A nanobody against an AsnC-family transcriptional regulator

A glutamate on a helix of the target, an AsnC-family transcriptional regulator from the Terrabacteria group, stood out in the modelled binding site. The starting nanobody hydrogen-bonded to it through both side-chain and backbone atoms of CDR2, next to a patch of target leucine, proline and methionine residues. Nothing was measured in a laboratory: structures and outcomes alike were computed.

The target sequence was: MITAFVMIQARRELIPETGEAIAELPGVAEVYSVTGEWDLIALLRLTDFEQLDDVVTMGLRKMPGVERTQTFLAFRAYPKKLLEQGFGLGSEAIE

The starting nanobody was: EVQLLESGGGEVQPGGSLRLSCAASGFTYGTLFMSWYRQAPGKQREWVSIITQKGVILYAESVKGRFTISRDNAKNTLYLQMSSLRAEDTAVYYCARLERLGPSPYAPLYLYWGQGTLVTVKP

The predicted pose of the binder on its target:
Amino acid sequence: MITAFVMIQARRELIPETGEAIAELPGVAEVYSVTGEWDLIALLRLTDFEQLDDVVTMGLRKMPGVERTQTFLAFRAYPKKLLEQGFGLGSEAIE
Amino acid sequence: EVQLLESGGGEVQPGGSLRLSCAASGFTYGTLFMSWYRQAPGKQREWVSIITQKGVILYAESVKGRFTISRDNAKNTLYLQMSSLRAEDTAVYYCARLERLGPSPYAPLYLYWGQGTLVTVKP
């Protein structure tokens, strides 16, 4: 499983609709409106790099509200272990 | 293997209306987006409108308020109602569908195109 974060600059008048449309793409887990330079961030969970190229090229960049994207490929996750013990976030220890 | 056929193009006076249709046939594992594009003589193909599987609709700024995209999923047909037509809208109009190529939700995607239908807005 590959995780990527795609930063999206979108036309201001289309941001909500663009976010909703992006969320329908395969491999997109979540889409957030954010502050700062970028308008949206999409969290992608994918099976391989070919799917990443597919979703970005055929989905995101074809989306009419999308003006610019920047993709960050995640190499490693650092999940929070302490929540597993006391707060029921529900899975086994990471190790 | 998806085939798309546009119809409804023709000549129209400025300010007139046309309704384009795009009938799809062939097998599909799932359609993500249905869209209209256009290409004016000597120009690059440009996006016009998109409707998603869940019904989210976007328009290019140049057609917003004048064009309406819609679909009939039972008939596997996409529509573009065009009104207040201008000379700048003269183009070959293409429908396109982004399709999943396999049963997995993560299967590769492919963008199918129709052959186009000509819209001419008279001077």

Residues were numbered sequentially along each chain, without an antibody scheme. Each step made one swap in the template, the best nanobody design up to that point.

The first step, Leu32→Met, replaced a CDR1 leucine that rested on target Pro26. The variant was predicted to bind about as well as the template and was not kept. Methionine met the same proline, and binder Phe33 gained contact with target Lys62. One flexible, nonpolar side chain seemed able to stand in for the other.

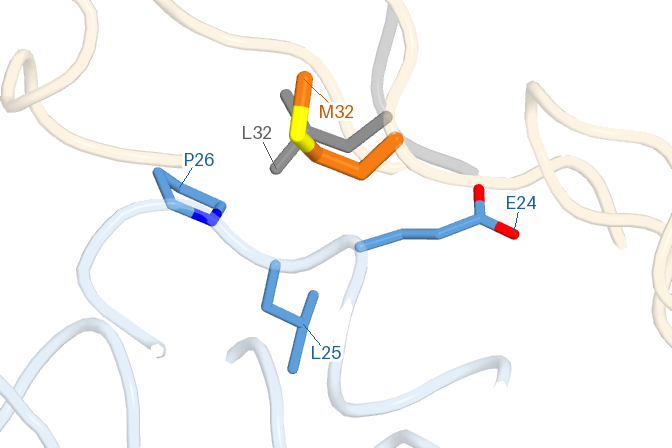
Leu32→Met beside target Glu24, Leu25 and Pro26, with the old side chain gray, the new one orange and target residues blue. In every panel, a dashed line is a polar contact in that particular model; a bond that most other predictions lack is treated as absent in the text.

Ile57→Gln altered a CDR2 residue that only grazed target Glu17. In the prediction it made for an essentially unchanged binder, and isoleucine stayed. Glutamine was equally peripheral, which probably explained the tolerance, although binder Leu58 lost contact with target Thr18.

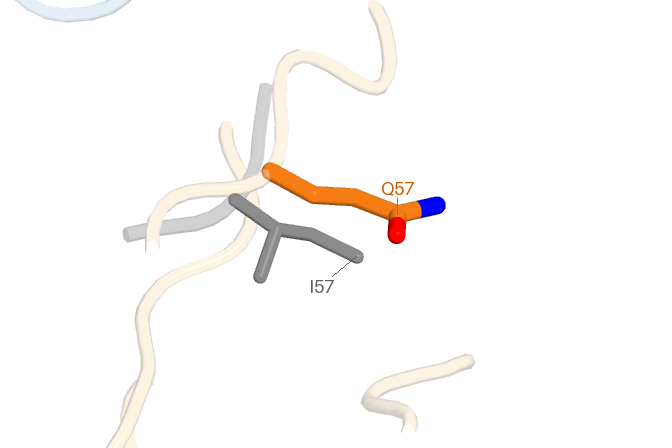
Ile57→Gln, with no target residue near enough to be drawn.

Thr52→Met removed a CDR2 threonine that lay against target Ala21 and Glu24 and hydrogen-bonded to the latter, the glutamate noted above. When introduced, it severely impaired predicted binding and was discarded. The variant could not be placed reliably on the target. Methionine lacks a hydroxyl and may also have been too long for the space.

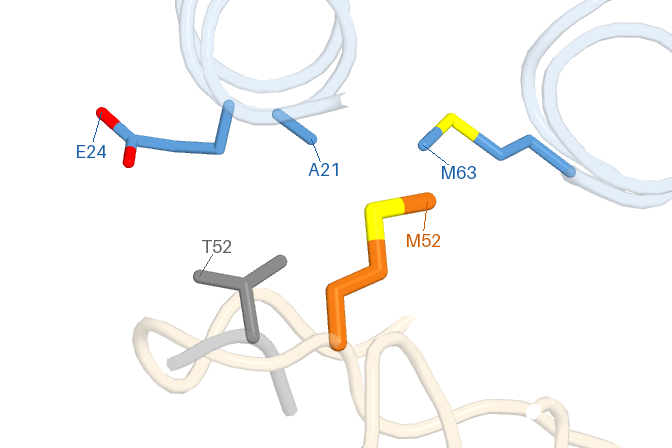
Thr52→Met with target Ala21, Glu24 and Met63.

Phe33→Leu exchanged a CDR1 ring that sat against target Leu25 and Met63. With this swap included, the binder was expected to underperform the template, so phenylalanine remained. No dependable structure emerged, but the smaller leucine plausibly left this nonpolar patch underfilled.

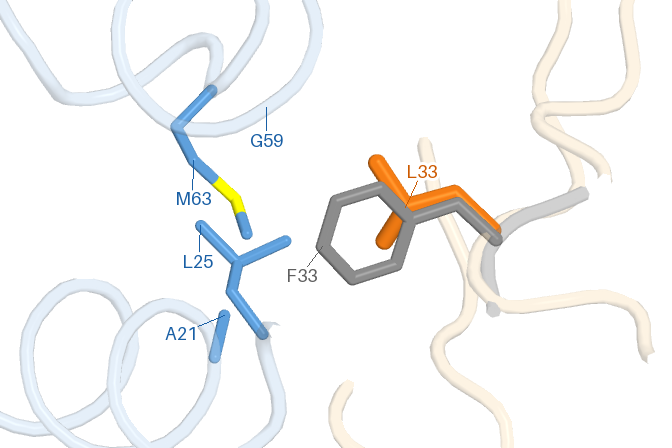
Phe33→Leu with target Ala21, Leu25, Gly59 and Met63.

Leu111→Trp concerned a CDR3 leucine in contact with target Met58. Relative to the template, computed affinity was greatly raised, and the swap was carried forward. Tryptophan hydrogen-bonded to the backbone of target Met58 and lay against target Lys62. Elsewhere, binder Phe33 gained target Ala21, while binder Leu58 lost target Thr18. The indole probably suited this spot by offering both an NH donor and a broad face for the lysine's aliphatic chain.

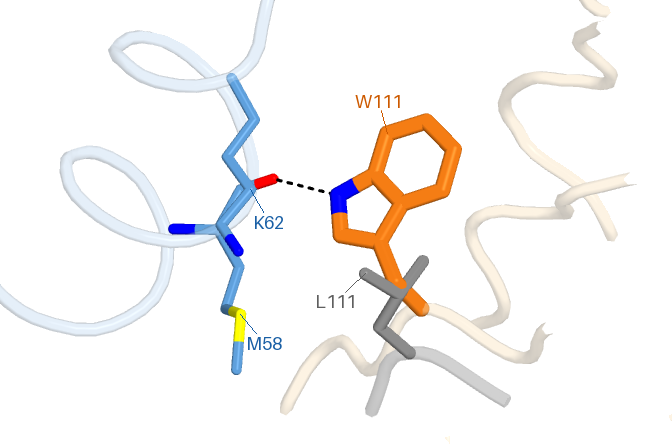
Leu111→Trp with target Met58 and Lys62.

Phe33→Trp enlarged the ring that now touched target Ala21, Leu25 and Met63. It appeared beneficial to predicted binding and joined Trp111 in the template. Tryptophan preserved those contacts, reached target Gly59 and hydrogen-bonded to the backbone of Ala21, although binder Leu32 eased away from target Leu25. Fuller packing and a polar anchor together offered a likely explanation.

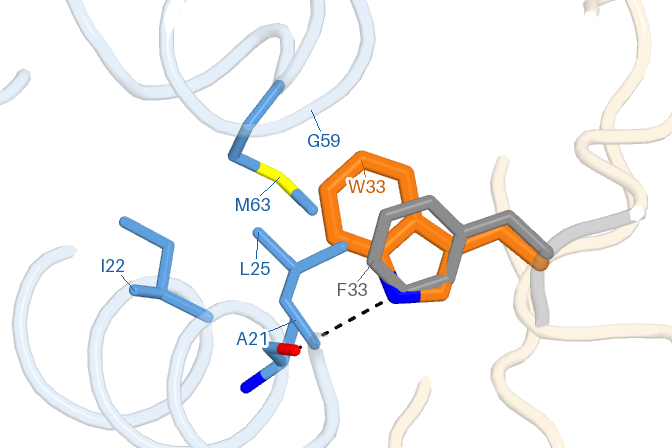
Phe33→Trp with target Ala21, Leu25, Gly59 and Met63.

Leu58→Tyr changed a CDR2 leucine lying against target Leu14 and Glu17. The variant was predicted to bind far less avidly than the template and was dropped. Its position on the target was uncertain, so crowding by the larger, rigid ring could only be suspected.

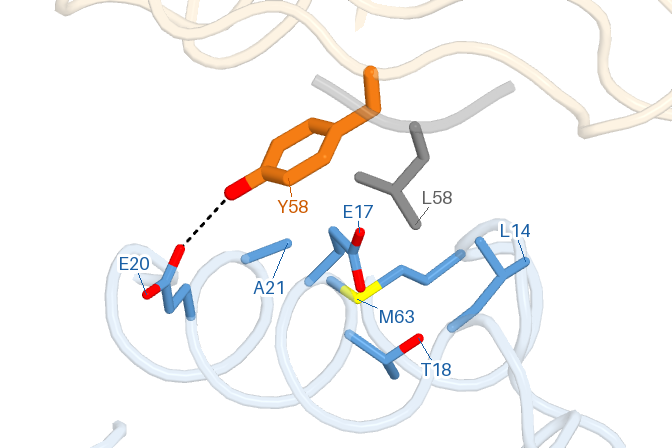
Leu58→Tyr with target Leu14, Glu17, Thr18 and Met63.

Thr52→Lys returned to the threonine that contacted target Ala21 and hydrogen-bonded to target Glu24. It made for a much worse binder in the calculation, and threonine was retained. No trustworthy arrangement was found. A positive charge might have seemed apt near the target's glutamates, but lysine, like methionine, probably could not reproduce the close fit of a short, hydroxyl-bearing residue.

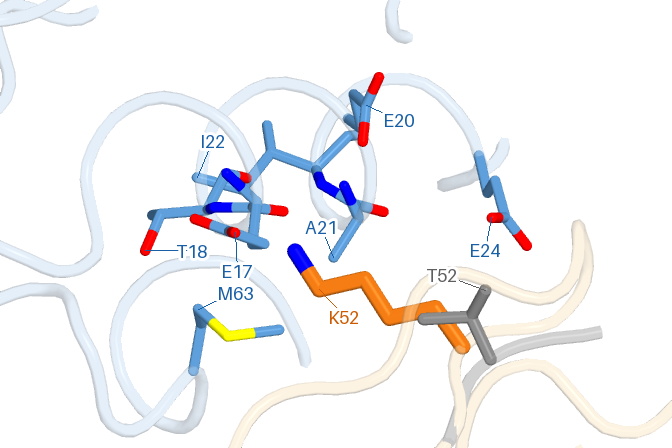
Thr52→Lys laid onto the earlier design's pose, with target Glu17, Glu20, Ala21 and Glu24.

Trp33→Leu replaced the indole that bonded to the backbone of target Ala21 and touched target Ala21, Leu25, Gly59 and Met63. Once introduced, it impaired modelled binding, and tryptophan stayed. Leucine retained only Met63, and binder Leu58 lost target Leu14. Together with the earlier swaps here, this suggested that the patch rewarded a large aromatic surface.

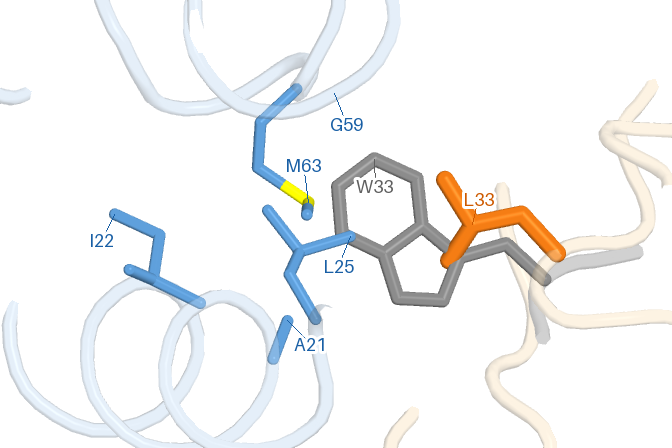
Trp33→Leu with target Ala21, Leu25, Gly59 and Met63.

Leu109→His altered a CDR3 residue that rested on target Pro26 and Asp54 and made a backbone hydrogen bond to the aspartate. With histidine present, the binder was expected to fall far short of the template, which was unchanged. Histidine gave up those contacts and merely brushed target Met58 and Lys62. Binder Trp33 lost its hydrogen bond and binder Tyr106 lost target Thr47, though binder Leu32 and Ile50 gained target Leu25 and Met63, respectively. A polar ring apparently sat poorly here and disturbed the wider interface.

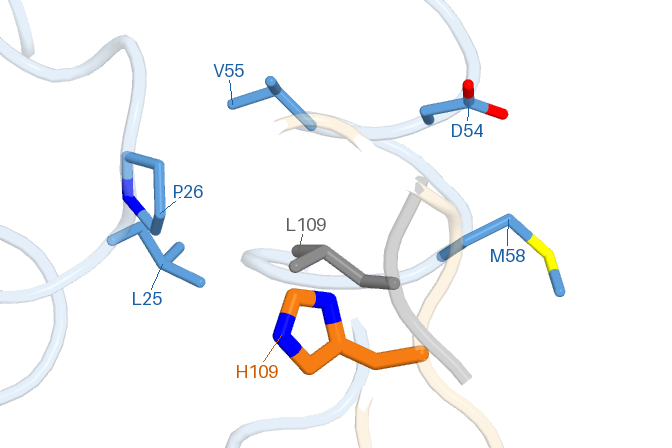
Leu109→His with target Pro26, Asp54 and Met58.

Leu32→Thr involved a leucine that by then only skimmed target Glu24, Leu25 and Pro26. Relative to the template, predicted affinity was sharply lowered, and the swap was rejected. Threonine actually lay more closely against Glu24 and Leu25, so the contacts did not explain the loss. Since methionine had been tolerated, a short, polar, β-branched residue may have been unsuited to the loop.

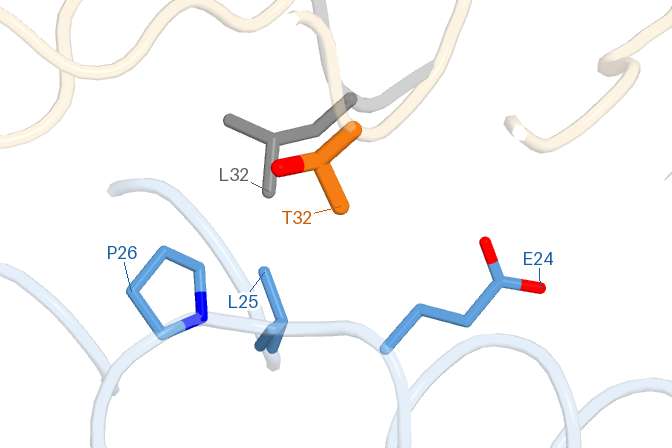
Leu32→Thr with target Glu24, Leu25 and Pro26.

Leu109→Asn again replaced the leucine on target Pro26 and Asp54. It appeared highly detrimental to computed binding and was not adopted. The complex could not be modelled with confidence. Asparagine resembles leucine in shape but is polar, which suggested, as histidine had, that this position needed a hydrophobic side chain.

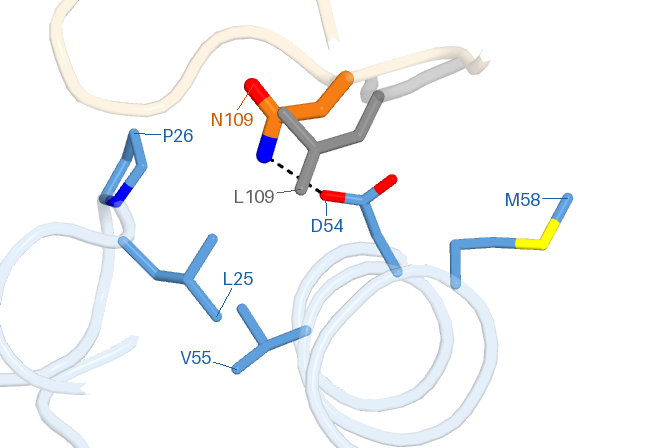
Leu109→Asn with target Leu25, Pro26, Asp54 and Val55.

Leu109→Phe put a nonpolar ring in place of the same leucine, with its contacts to target Pro26 and Asp54. The variant was predicted to bind less avidly than the template, and leucine remained. Phenylalanine kept both contacts and the backbone hydrogen bond, and added target Leu25, Val55 and Met58. The contacts alone thus gave no reason for the decline. Hydrophobicity may have made it milder than with the polar residues, while the extra bulk strained the fit.

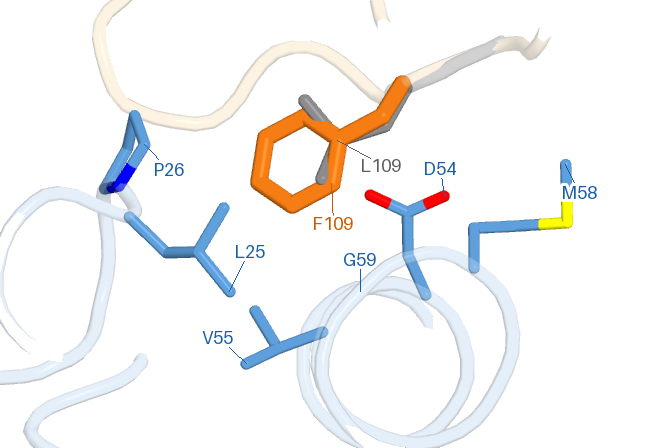
Leu109→Phe with target Leu25, Pro26, Asp54, Val55 and Met58.

Leu58→Ile moved the branch point of the side chain touching target Leu14 and Glu17. By prediction it made for a worse binder, and it was set aside. Isoleucine held both contacts and added target Met63, but binder Trp33 lost its hydrogen bond to target Ala21. As with tyrosine, departing from leucine's shape seemed costly, here perhaps through a small shift in how the binder sat.

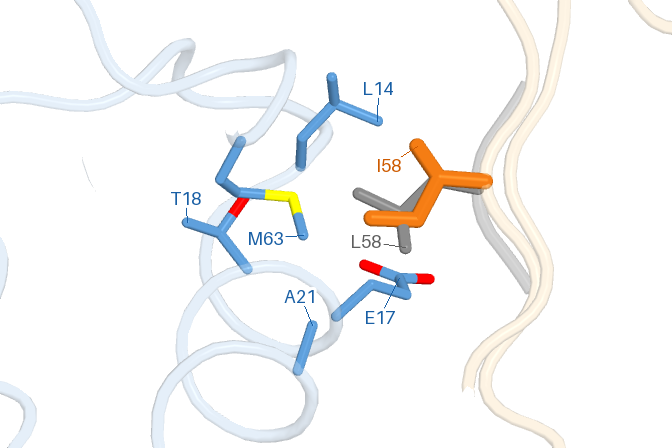
Leu58→Ile with target Leu14, Glu17, Ala21 and Met63.

Tyr106→Phe removed the hydroxyl from a CDR3 ring lying on target Thr47 and Gln51. When introduced, it had no appreciable effect on predicted binding, and the template stood. Phenylalanine made the same contacts, while binder Leu32 gained target Leu25. The hydroxyl seemed to contribute little.

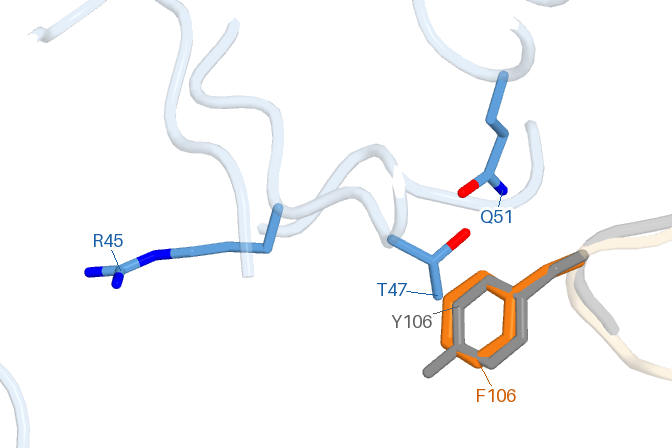
Tyr106→Phe with target Arg45, Thr47 and Gln51.

Tyr106→His substituted a smaller, more polar ring for the same tyrosine beside target Thr47 and Gln51. With it included, the binder was expected to track the template closely, so tyrosine stayed. Histidine kept both contacts and hydrogen-bonded to Gln51. The new bond may simply have replaced bonds to water, bringing no net gain.

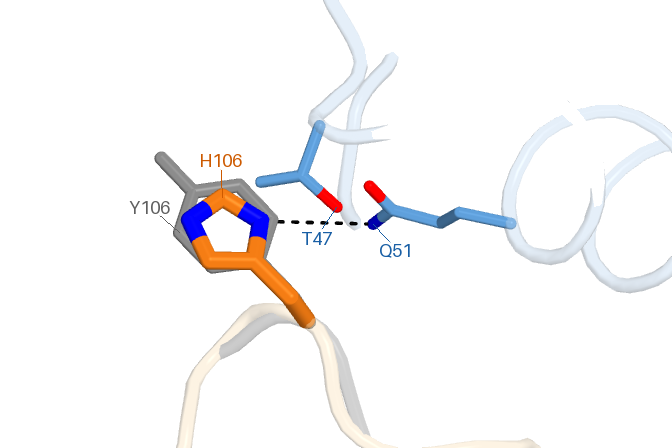
Tyr106→His with target Thr47 and Gln51.

Ile50→Met concerned a CDR2 residue that scarcely reached target Met63 and Pro64. Relative to the template, computed affinity was raised, and the swap was carried forward with both tryptophans. Methionine settled against both target residues, and binder Leu32 gained target Leu25. The longer, flexible chain probably closed a nonpolar gap that isoleucine had left open.

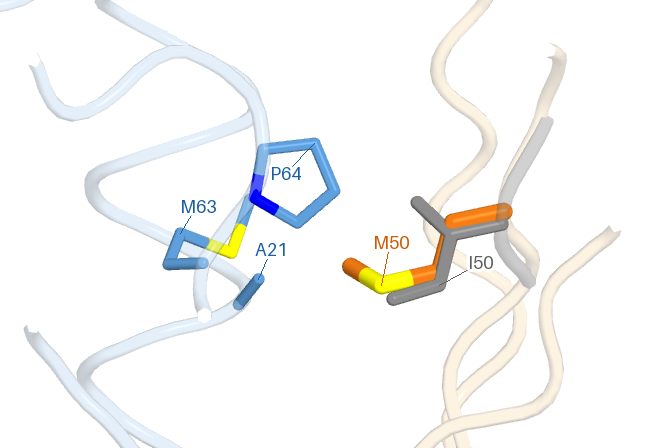
Ile50→Met with target Ala21, Met63 and Pro64.

Leu98→Ile changed a CDR3 residue in faint contact with target Leu25 and Met58. It appeared detrimental to predicted binding and was not kept. Isoleucine made similarly faint contact with target Met58 and Gly59, leaving the result largely unexplained. β-branching may have affected the base of the loop.

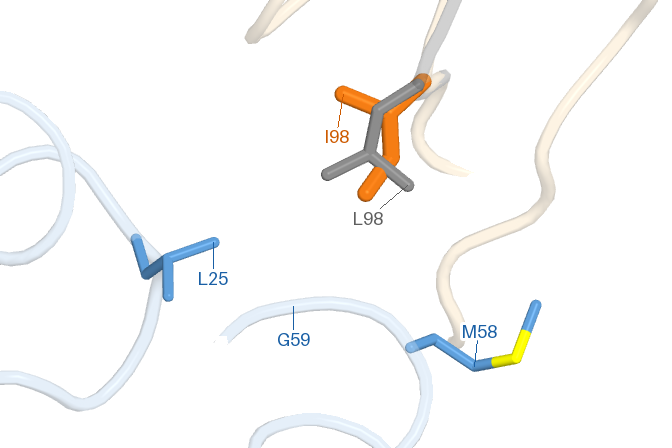
Leu98→Ile with target Leu25, Met58 and Gly59.

Leu58→Tyr recurred in the Met50 template, where the leucine touched target Leu14, Glu17 and Met63. The variant was again predicted to bind far less avidly, and leucine was retained. Once more no reliable placement emerged, suggesting that the swap at binder position 50 had made no room for the ring.

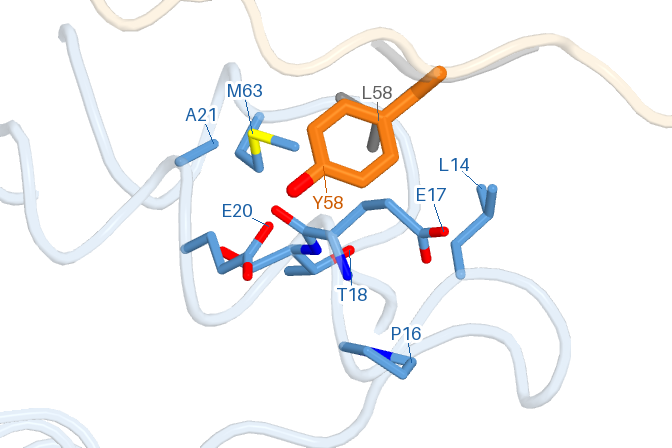
Leu58→Tyr laid onto the earlier design's pose, with target Leu14, Glu17, Thr18 and Met63.

The best design overall combined Leu111→Trp, Phe33→Trp and Ile50→Met. It was predicted to bind far better than the starting nanobody, and its interface was modelled with confidence.

Its sequence was: EVQLLESGGGEVQPGGSLRLSCAASGFTYGTLWMSWYRQAPGKQREWVSMITQKGVILYAESVKGRFTISRDNAKNTLYLQMSSLRAEDTAVYYCARLERLGPSPYAPLYWYWGQGTLVTVKP

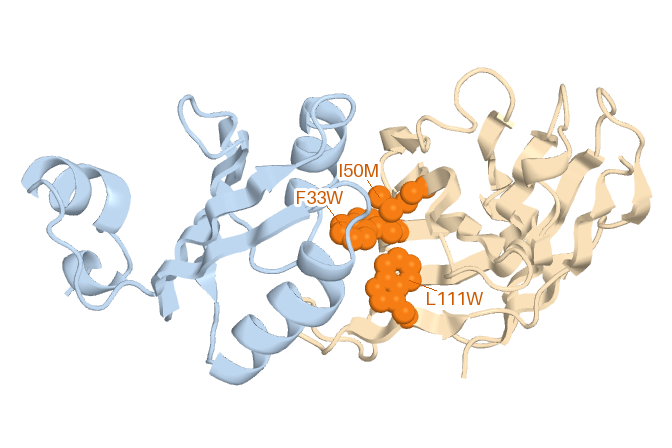
The whole final complex, with the target pale blue, the binder pale orange and the side chains that differ from the start as orange spheres.

Taken together, the predictions favored a binder that covered the target's nonpolar surface while hydrogen-bonding to the nearby backbone. Tryptophan did both at binder position 111, against target Met58 and Lys62, and at position 33, among target Ala21, Leu25, Gly59 and Met63. At binder position 50, a flexible methionine supplied the reach to target Met63 and Pro64. Around target Glu24, the preferred arrangement was a small threonine at binder position 52, accompanied by backbone hydrogen bonds from binder Gln53 and Lys54. Leucine was the best residue tried at binder position 58, facing target Leu14 and Glu17, and at 109, facing target Pro26 and Asp54.

Within the binder, the predictions disfavored long side chains at 52, a smaller aliphatic residue at 33, polar residues at 109, aromatic rings at 58 or 109, and β-branched replacements for the leucines at 32, 58 and 98. They tolerated methionine at 32, glutamine at 57, and phenylalanine or histidine at 106. Added contacts alone did not ensure better predicted binding, which seemed to depend on matching each side chain's shape and polarity to its place.